Antibody Fv variants against ClpS

The target is the ATP-dependent Clp protease adapter protein ClpS, from the Terrabacteria group.

Target sequence: MPTTSTPPTTLTAAAPTLPVEAPDADVEEHTDLDQPWNVIVWNDPVTLMSYVVYVLRKLFGYDEATATQLMLQVHHEGKAVVASEPREKAEHYVSRLHAHGLHATLSRA

Starting Fv, numbered sequentially along each chain: VH: QVQLVQSGAEVKKPGASVKVSCKASGYTLTNDDVNWVRQAPGQGLEWMGEIQIDSGSTYYDEKFQGRVTMTRDTSISTAYMELSRLRSDDTAVYYCARLQAVNNILRLYWGQGTTVTVSS VL: DIQMTQSPSFLSASVGDRVTITCRASQSIQDFLAWYQQKPEKAPKRLIYKASTLESGVPSRFSGSGSGTEFTLTISSLQPEDFATYYCQQDLNDSWTFGQGTKLEIK

Folding the sequences together gives this model.
């Protein structure tokens, strides 16, 4: 069942199939095809580095080394892609990040 | 000075439903996580599930899947937990607990609890 | 799902004693472990989160340690107000699991 977000350009959706003719027709779609969406955490000057690491470990189960690498990317580059997931799951993580006080957005991979 | 105020005690018959409310006072419920935990008489704490207030997304413990519904009304800063097809072993105190990010820490607030008694 | 097992289930101690309660997780929860105190007819109160971080206002006689699968709550010098039931709780990812509780009573 497709999620609600709209990709920046188009929406297309389905499972892998044998080449079928007709449609590539429906291929659907393609708006909601399990294509990944990036979960992006943005730098926030009031948020402590250690808190970002803590939240990434908590929500994604990352080890400290991985969460620290992502946090340093947020700090030094202004943002990091912290996960890539199907749209519904990515929206879930964005909501969880908001509940934990982090700036997060969703974009098509 | 955040407070969570829950609805009052309920007495229900088996097979009925109960809907417990949890209202945030002194603060607007916007993007917090709200968890529901129950405790049968003389027993330990049992997590039932959570609702993410921002999205409305819910995650329920498997034991309650199919019988519990968690909702919210952000316009009145209130979260709800509804449990259907009640049985006598659903007699418990039901708590809401709110996890709120403040100043780089996750603060935890509990409601006062709502006693639900299920008896014929 | 992650199971949390506390020991002991029941503990009798005197004011001034050092008390230790243990909690085991069925799989690693890193340091996502909290300790709660609950008195009769009251909501639980979180004492410690992140395995060892004391909540604001909690007396320093409470301490927590551990990571991975084994965790300990210590009360270094028991006070009369510490007689209560104690629960551990994991909060890794999206779900909570509580231990079965340890009732601490006055000897």
């Amino acid at each position: 069942m497709p999620t609600t977000s709209t990709p920046p350009t188009t929406l297309t959706a389905a499972a892998p199939t044998l080449p079928v003719e007709a449609p590539d027709a429906d291929v659907e779609e393609h708006t909601d095809l399990d294509q990944p969406w990036n979960v992006i955490v943005w730098n926030d000057p009031v948020t402590l580095m250690s808190y970002v690491v803590y939240v990434l470990r908590k929500l994604f189960g990352y080890d400290e080394a991985t969460a620290t690498q992502l946090m340093l990317q947020v700090h030094h580059e202004g943002k990091a892609v912290v996960a890539s997931e199907p749209r519904e799951k990515a929206e879930h993580y964005v909501s969880r990040l908001h509940a934990h006080g982090l700036h997060a957005t969703l974009s098509r991979a | 000075q955040v407070q969570l105020v829950q609805s009052g005690a309920e007495v229900k018959k088996p097979g009925a439903s109960v809907k417990v409310s949890c209202k945030a006072s002194g603060y607007t419920l916007t993007n917090d996580d709200v968890n529901w935990v129950r405790q049968a008489p003389g027993q330990g704490l049992e997590w039932m599930g959570e609702i993410q207030i921002d999205s409305g997304s819910t995650y329920y413990d498997e034991k309650f899947q199919g019988r519990v519904t968690m909702t919210r009304d952000t316009s009145i800063s209130t979260a709800y937990m509804e449990l259907s097809r009640l049985r006598s072993d659903d007699t418990a105190v039901y708590y809401c607990a709110r996890l709120q990010a403040v100043n780089n820490i996750l603060r935890l607030y509990w409601g006062q609890g709502t006693t639900v008694t299920v008896s014929s | 799902d992650i199971q949390m097992t506390q020991s002991p289930s029941f503990l009798s101690a005197s004011v001034g004693d050092r008390v230790t309660i243990t909690c085991r997780a069925s799989q690693s929860i890193q340091d996502f472990l909290a300790w709660y105190q609950q008195k009769p007819e009251k909501a639980p109160k979180r004492l410690i989160y992140k395995a060892s971080t004391l909540e604001s206002g909690v007396p320093s006689r409470f301490s927590g340690s551990g990571s991975g699968t084994e965790f300990t709550l210590t009360i270094s010098s028991l006070q009369p107000e510490d007689f209560a039931t104690y629960y551990c709780q994991q909060d890794l990812n999206d779900s909570w699991t509580f231990g079965q509780g340890t009732k601490l009573e006055i000897k």

All structures and binding outcomes here are computer predictions, not measurements.

1. What does heavy N31K + light N93G do to the starting design? Result: Predicted affinity rises, and this design becomes the incumbent. Heavy N31 hydrogen-bonds to the backbone of target H98, whereas the lysine only grazes target H98 and A99. Light G93 keeps the asparagine's hydrogen bonds to target K58 and R96, which need only its backbone. These contacts do not explain the gain, and neither swap can be credited alone.

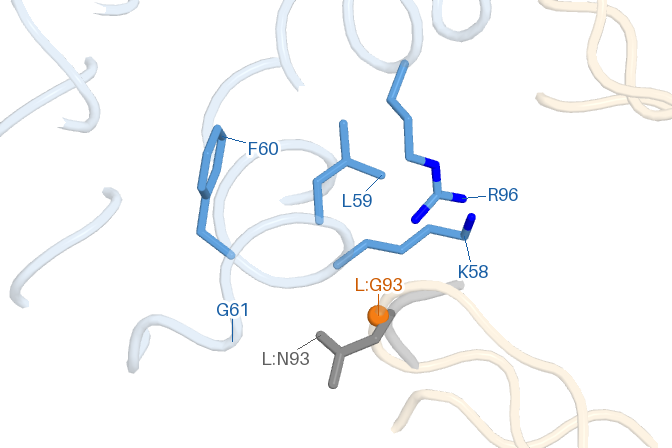
Light N93G near target K58, F60, G61 and R96, with the old side chain gray, the new one orange and target residues blue. Each close-up shows one of several predicted models, with close polar atoms joined by dashes; a bond that most other predictions lack is treated as absent in the text.

2. How does light Q30Y + light D94H compare with the incumbent? Result: Predicted affinity is far lower. In the incumbent, light Q30 hydrogen-bonds to target R57 and the Y62 backbone, while light D94 hydrogen-bonds to target H92 and forms a salt bridge with R96. The variant cannot be placed reliably, so its contacts are unknown. Losing the negative charge beside target R96 is one plausible cause.

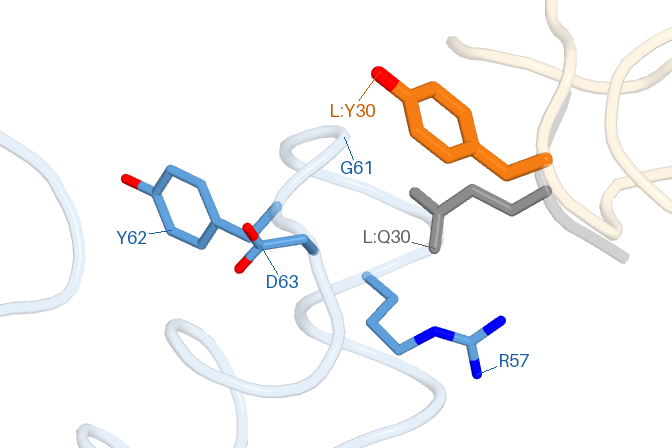
Light Q30Y, overlaid on the incumbent's pose, near target R57, G61, Y62 and D63.

3. What follows from heavy A101L + light D94F? Result: The pair is predicted to impair binding and is dropped. Heavy L101 rests against target H100, as the alanine does. Light F94 lies against target H92, Y93 and R96 but cannot form the aspartate's salt bridge. The binder shifts: heavy D33 and E50 gain contacts, while heavy D54 loses its hydrogen bond to target H98 and heavy N104 lets go of target L48. The new packing apparently fails to repay these losses.

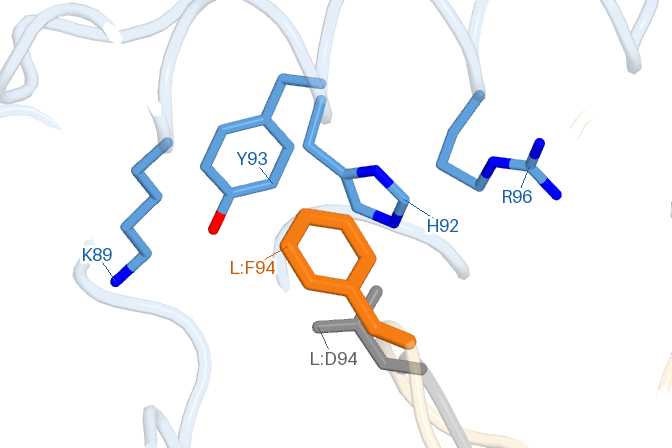
Light D94F beside target K89, H92, Y93 and R96.

4. How does heavy D32A + light G93E fare? Result: Predicted affinity is higher, and both swaps enter the incumbent. Heavy position 32 only brushes target A99 with either residue. Light E93 keeps the backbone hydrogen bonds and adds packing against target F60 and G61. Elsewhere, heavy E50 and S57 replace light D94 in hydrogen-bonding to target H92, heavy D33 loses its salt bridge to target R96, and heavy L106 leaves target Y54. The added contacts may outweigh the lost ones, but each swap's share is unknown.

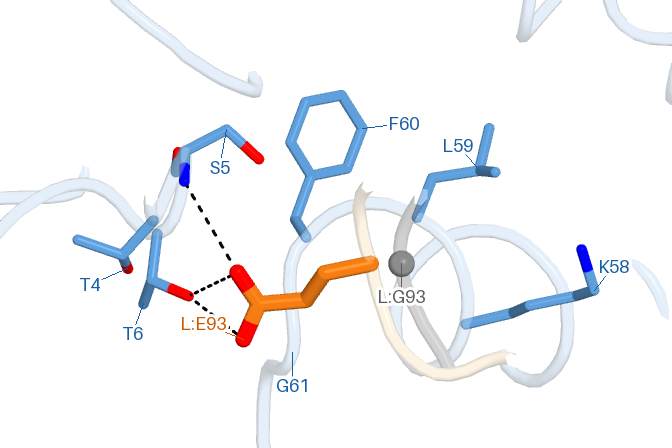
Light G93E with target K58 through G61 and T4 through T6.

5. What is the effect of light D31Y + light D94H? Result: Predicted affinity falls steeply, so the incumbent stays. Light D31 forms a salt bridge with target R57, and light D94 forms one with target R96 while hydrogen-bonding to Y93. No dependable structure emerges for the new complex. Removing acidic partners from these arginines probably costs more than the rings can offer.

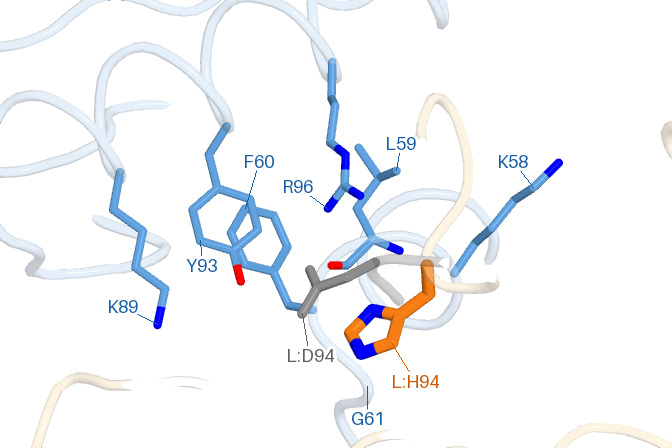
Light D94H among target residues including K58, K89, Y93 and R96.

6. What happens with heavy D33E alone? Result: This swap is predicted to improve binding and is carried forward. In the incumbent, heavy D33 makes only a glancing contact with target A99. Glutamate forms a salt bridge with target R96, and heavy Q52 gains packing against target H92. The charge is unchanged, so the likely advantage is reach, since glutamate is longer by one methylene group.

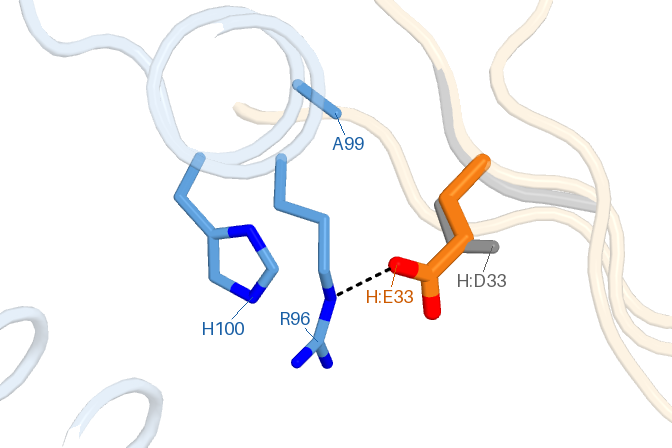
Heavy D33E beside target R96, A99 and H100.

7. Where does heavy D54E + light E93G stand against the incumbent? Result: Predicted affinity is about the same, and neither swap is kept. Heavy D54 hydrogen-bonds to target S95 and H98; glutamate loses the S95 bond but both bonds to and presses against H98. Light G93 gives up packing against target F60 and G61 while retaining its backbone bonds. Either both changes matter little or their effects cancel.

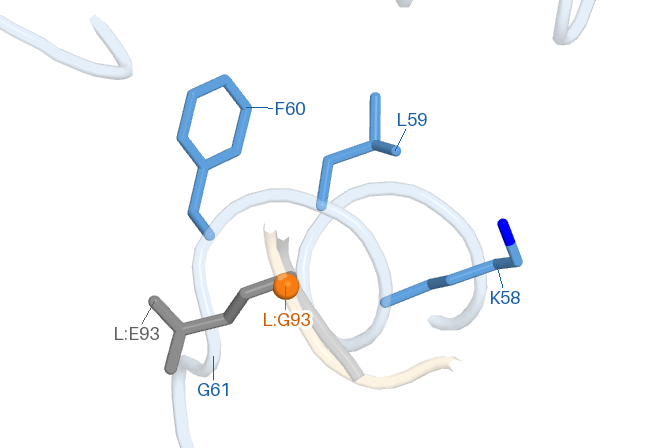
Light E93G next to target K58, L59, F60 and G61.

8. What does heavy K31S + heavy Y59Q do? Result: Predicted binding is essentially unchanged, and the incumbent remains. Serine takes over the lysine's contact with target H98, and glutamine the tyrosine's contact with target H92. Heavy D54 gains packing against target S95, while light D94 loses its hydrogen bond to target Y93. Both swapped positions seem able to make their contacts with smaller side chains.

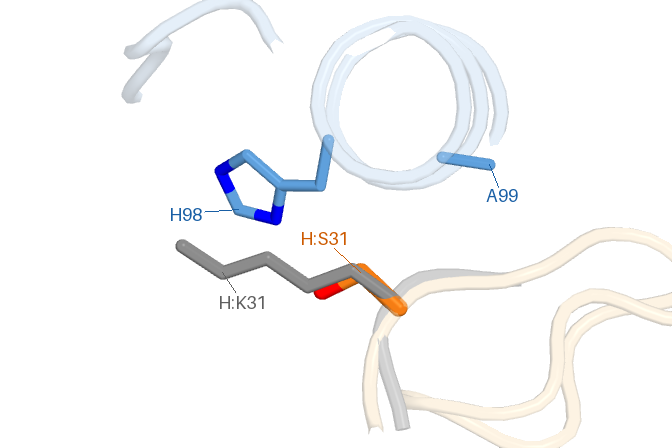
Heavy K31S near target H98 and A99.

9. How does heavy Q52L + light E93N turn out? Result: Predicted affinity falls, and the design is set aside. Leucine sits against target H92, S95 and R96, as the glutamine does. Light N93 keeps the backbone bonds but trades packing against target F60 and G61 for a hydrogen bond to the G61 backbone. Heavy E50 gains a salt bridge to target R96, so the contacts give no clear explanation. A nonpolar leucine may suit its polar neighbors poorly, though that swap is not tested alone.

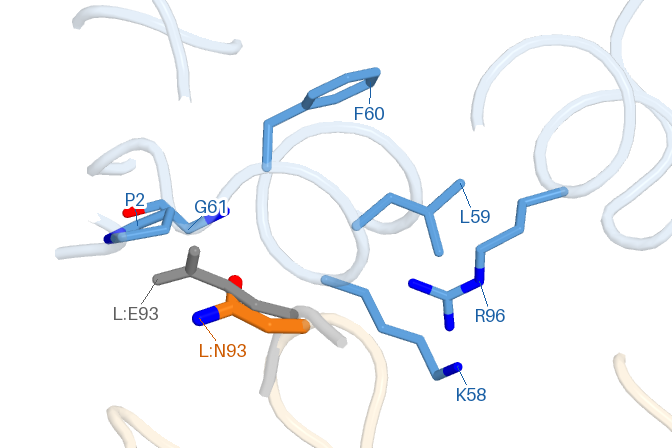
Light E93N with target residues including K58, F60, G61 and R96.

10. What comes of heavy L106W? Result: It is predicted to impair binding severely, so leucine stays. In the incumbent, heavy L106 nestles against target K58 and H100. With tryptophan, the binder has no trustworthy placement on the target. Both residues are hydrophobic, which suggests that the large, rigid indole ring does not fit the space.

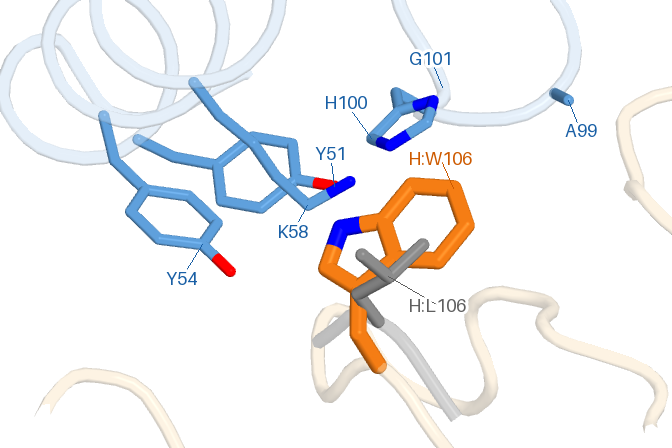
Heavy L106W, overlaid on the incumbent's pose, near target Y51, Y54, K58 and H100.

11. How does heavy D54A compare? Result: Predicted affinity holds roughly level, and the incumbent is retained. The aspartate hydrogen-bonds to target S95 and H98, whereas alanine makes no lasting contact. Those bonds appear to add little net benefit, perhaps because water can satisfy the same groups about as well.

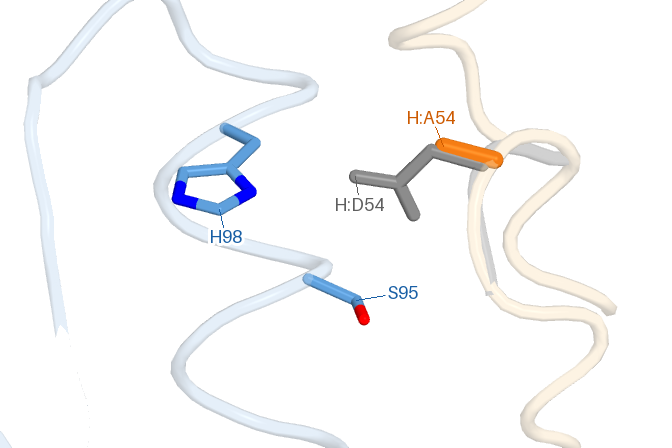
Heavy D54A beside target S95 and H98.

12. What is the outcome of heavy A101Y + heavy N104L? Result: Predicted affinity is much lower, and both swaps are discarded. Heavy A101 lies against target H100 and shares a backbone hydrogen bond with target A99. Heavy N104 hydrogen-bonds to the backbone of target V46 and L48 and touches L48 and Y51. The variant's pose is too uncertain to read. Tyrosine may crowd its site, and leucine lacks the asparagine's hydrogen-bonding amide; either could be responsible.

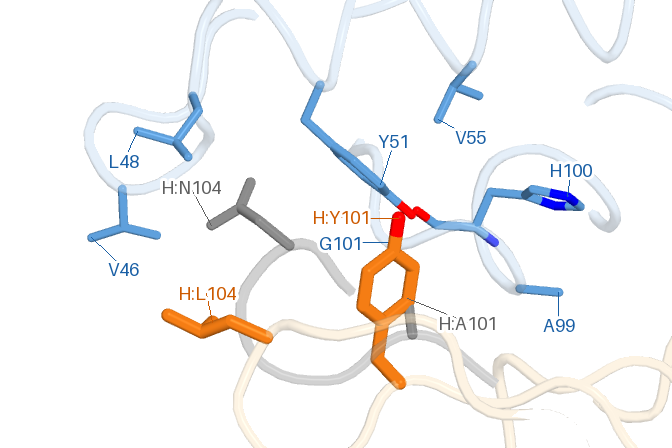
Heavy A101Y + heavy N104L, overlaid on the incumbent's pose, near target V46, L48, Y51, A99 and H100.

13. What does light F32E do? Result: Predicted affinity falls sharply, leaving the incumbent in place. The phenylalanine lies against target Y54, R57 and K58, while glutamate contacts only R57, forming a salt bridge. The binder moves: heavy K31 turns toward target T47, Y51 and G101, and heavy E33 loses its salt bridge to target R96. A broad aromatic surface seems more valuable here than another charge pair.

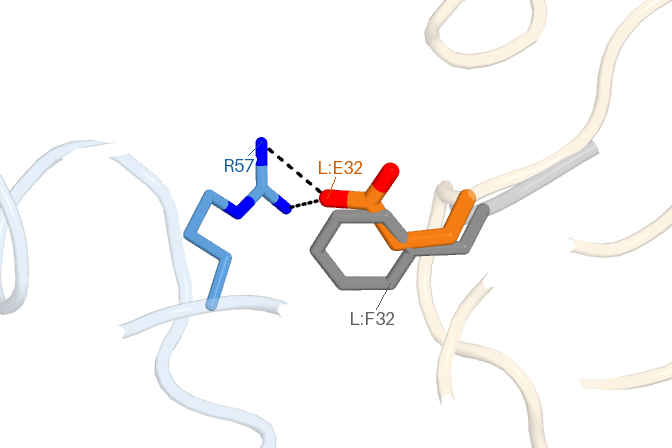
Light F32E beside target R57, with the incumbent overlaid on the variant's pose.

14. How does heavy E33K + heavy D54N fare? Result: The pair is predicted to impair binding greatly and is not kept. Heavy K33 loses the glutamate's salt bridge to target R96 and merely skims target H100. Heavy N54 loses the bonds to target S95 and H98, and hydrogen bonds from heavy E50, light E93 and light D94 also disappear. Because heavy D54A is tolerated, the charge reversal near target R96 is the likelier cause.

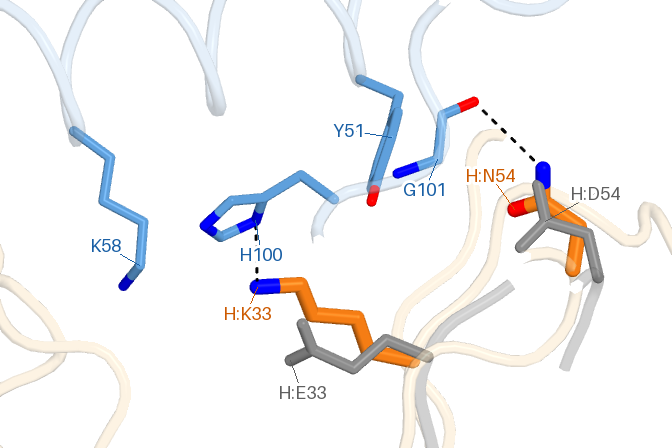
Heavy E33K + heavy D54N with target Y51, K58, H100 and G101, the incumbent overlaid on the variant's pose.

15. What happens with light D91Q? Result: Predicted affinity is far lower, and the incumbent stands. Light D91 forms a salt bridge with target K58. The longer, neutral glutamine finds no stable contact, and the binder adopts a different pose. This lone swap suggests that the charge pair helps hold the Fv in its orientation.

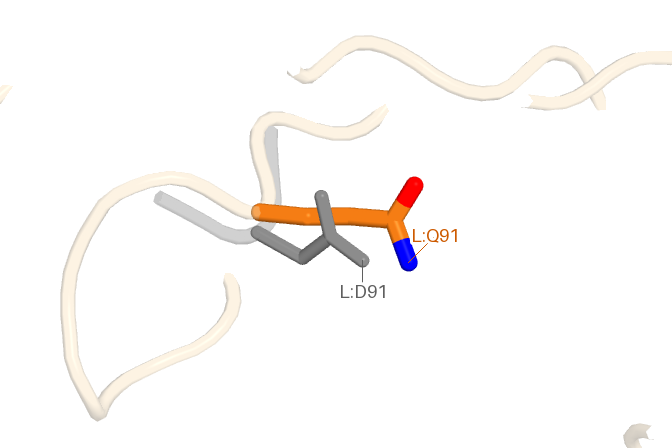
Light D91Q, with the incumbent overlaid on the variant's pose.

The best overall is design 6, which differs from the start by heavy N31K + heavy D32A + heavy D33E + light N93E. Its predicted affinity is far higher than that of the start, and its interface is modelled with confidence.

Final sequence: VH: QVQLVQSGAEVKKPGASVKVSCKASGYTLTKAEVNWVRQAPGQGLEWMGEIQIDSGSTYYDEKFQGRVTMTRDTSISTAYMELSRLRSDDTAVYYCARLQAVNNILRLYWGQGTTVTVSS VL: DIQMTQSPSFLSASVGDRVTITCRASQSIQDFLAWYQQKPEKAPKRLIYKASTLESGVPSRFSGSGSGTEFTLTISSLQPEDFATYYCQQDLEDSWTFGQGTKLEIK

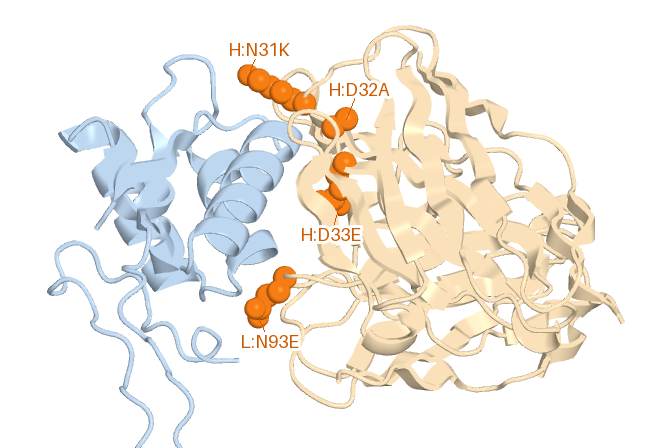
The whole final complex, with the target pale blue, the binder pale orange and side chains that differ from the start as orange spheres.

The predictions favor acidic side chains facing the target's basic helix residues: heavy E33 and light D94 at target R96, light D91 at target K58, and light D31 at target R57. Single swaps support glutamate over aspartate at heavy 33 and aspartate over glutamine at light 91, while the evidence for light D31 and D94 comes from paired swaps.

For packing, they favor an aromatic ring at light 32, against target Y54, R57 and K58, and a medium-sized hydrophobic residue at heavy 106, against target K58 and H100. Less certainly, they favor a small residue at heavy 101 and polar amides at heavy 52, heavy 104 and light 30. Heavy 54 can lose its contacts at little predicted cost, and heavy 31, heavy 59 and light 93 appear to allow some variety.

The changes to avoid, on these predictions, are removing or reversing the salt-bridging charges, replacing the light F32 ring with an acid, and putting bulky aromatics at heavy 106 or, possibly, heavy 101.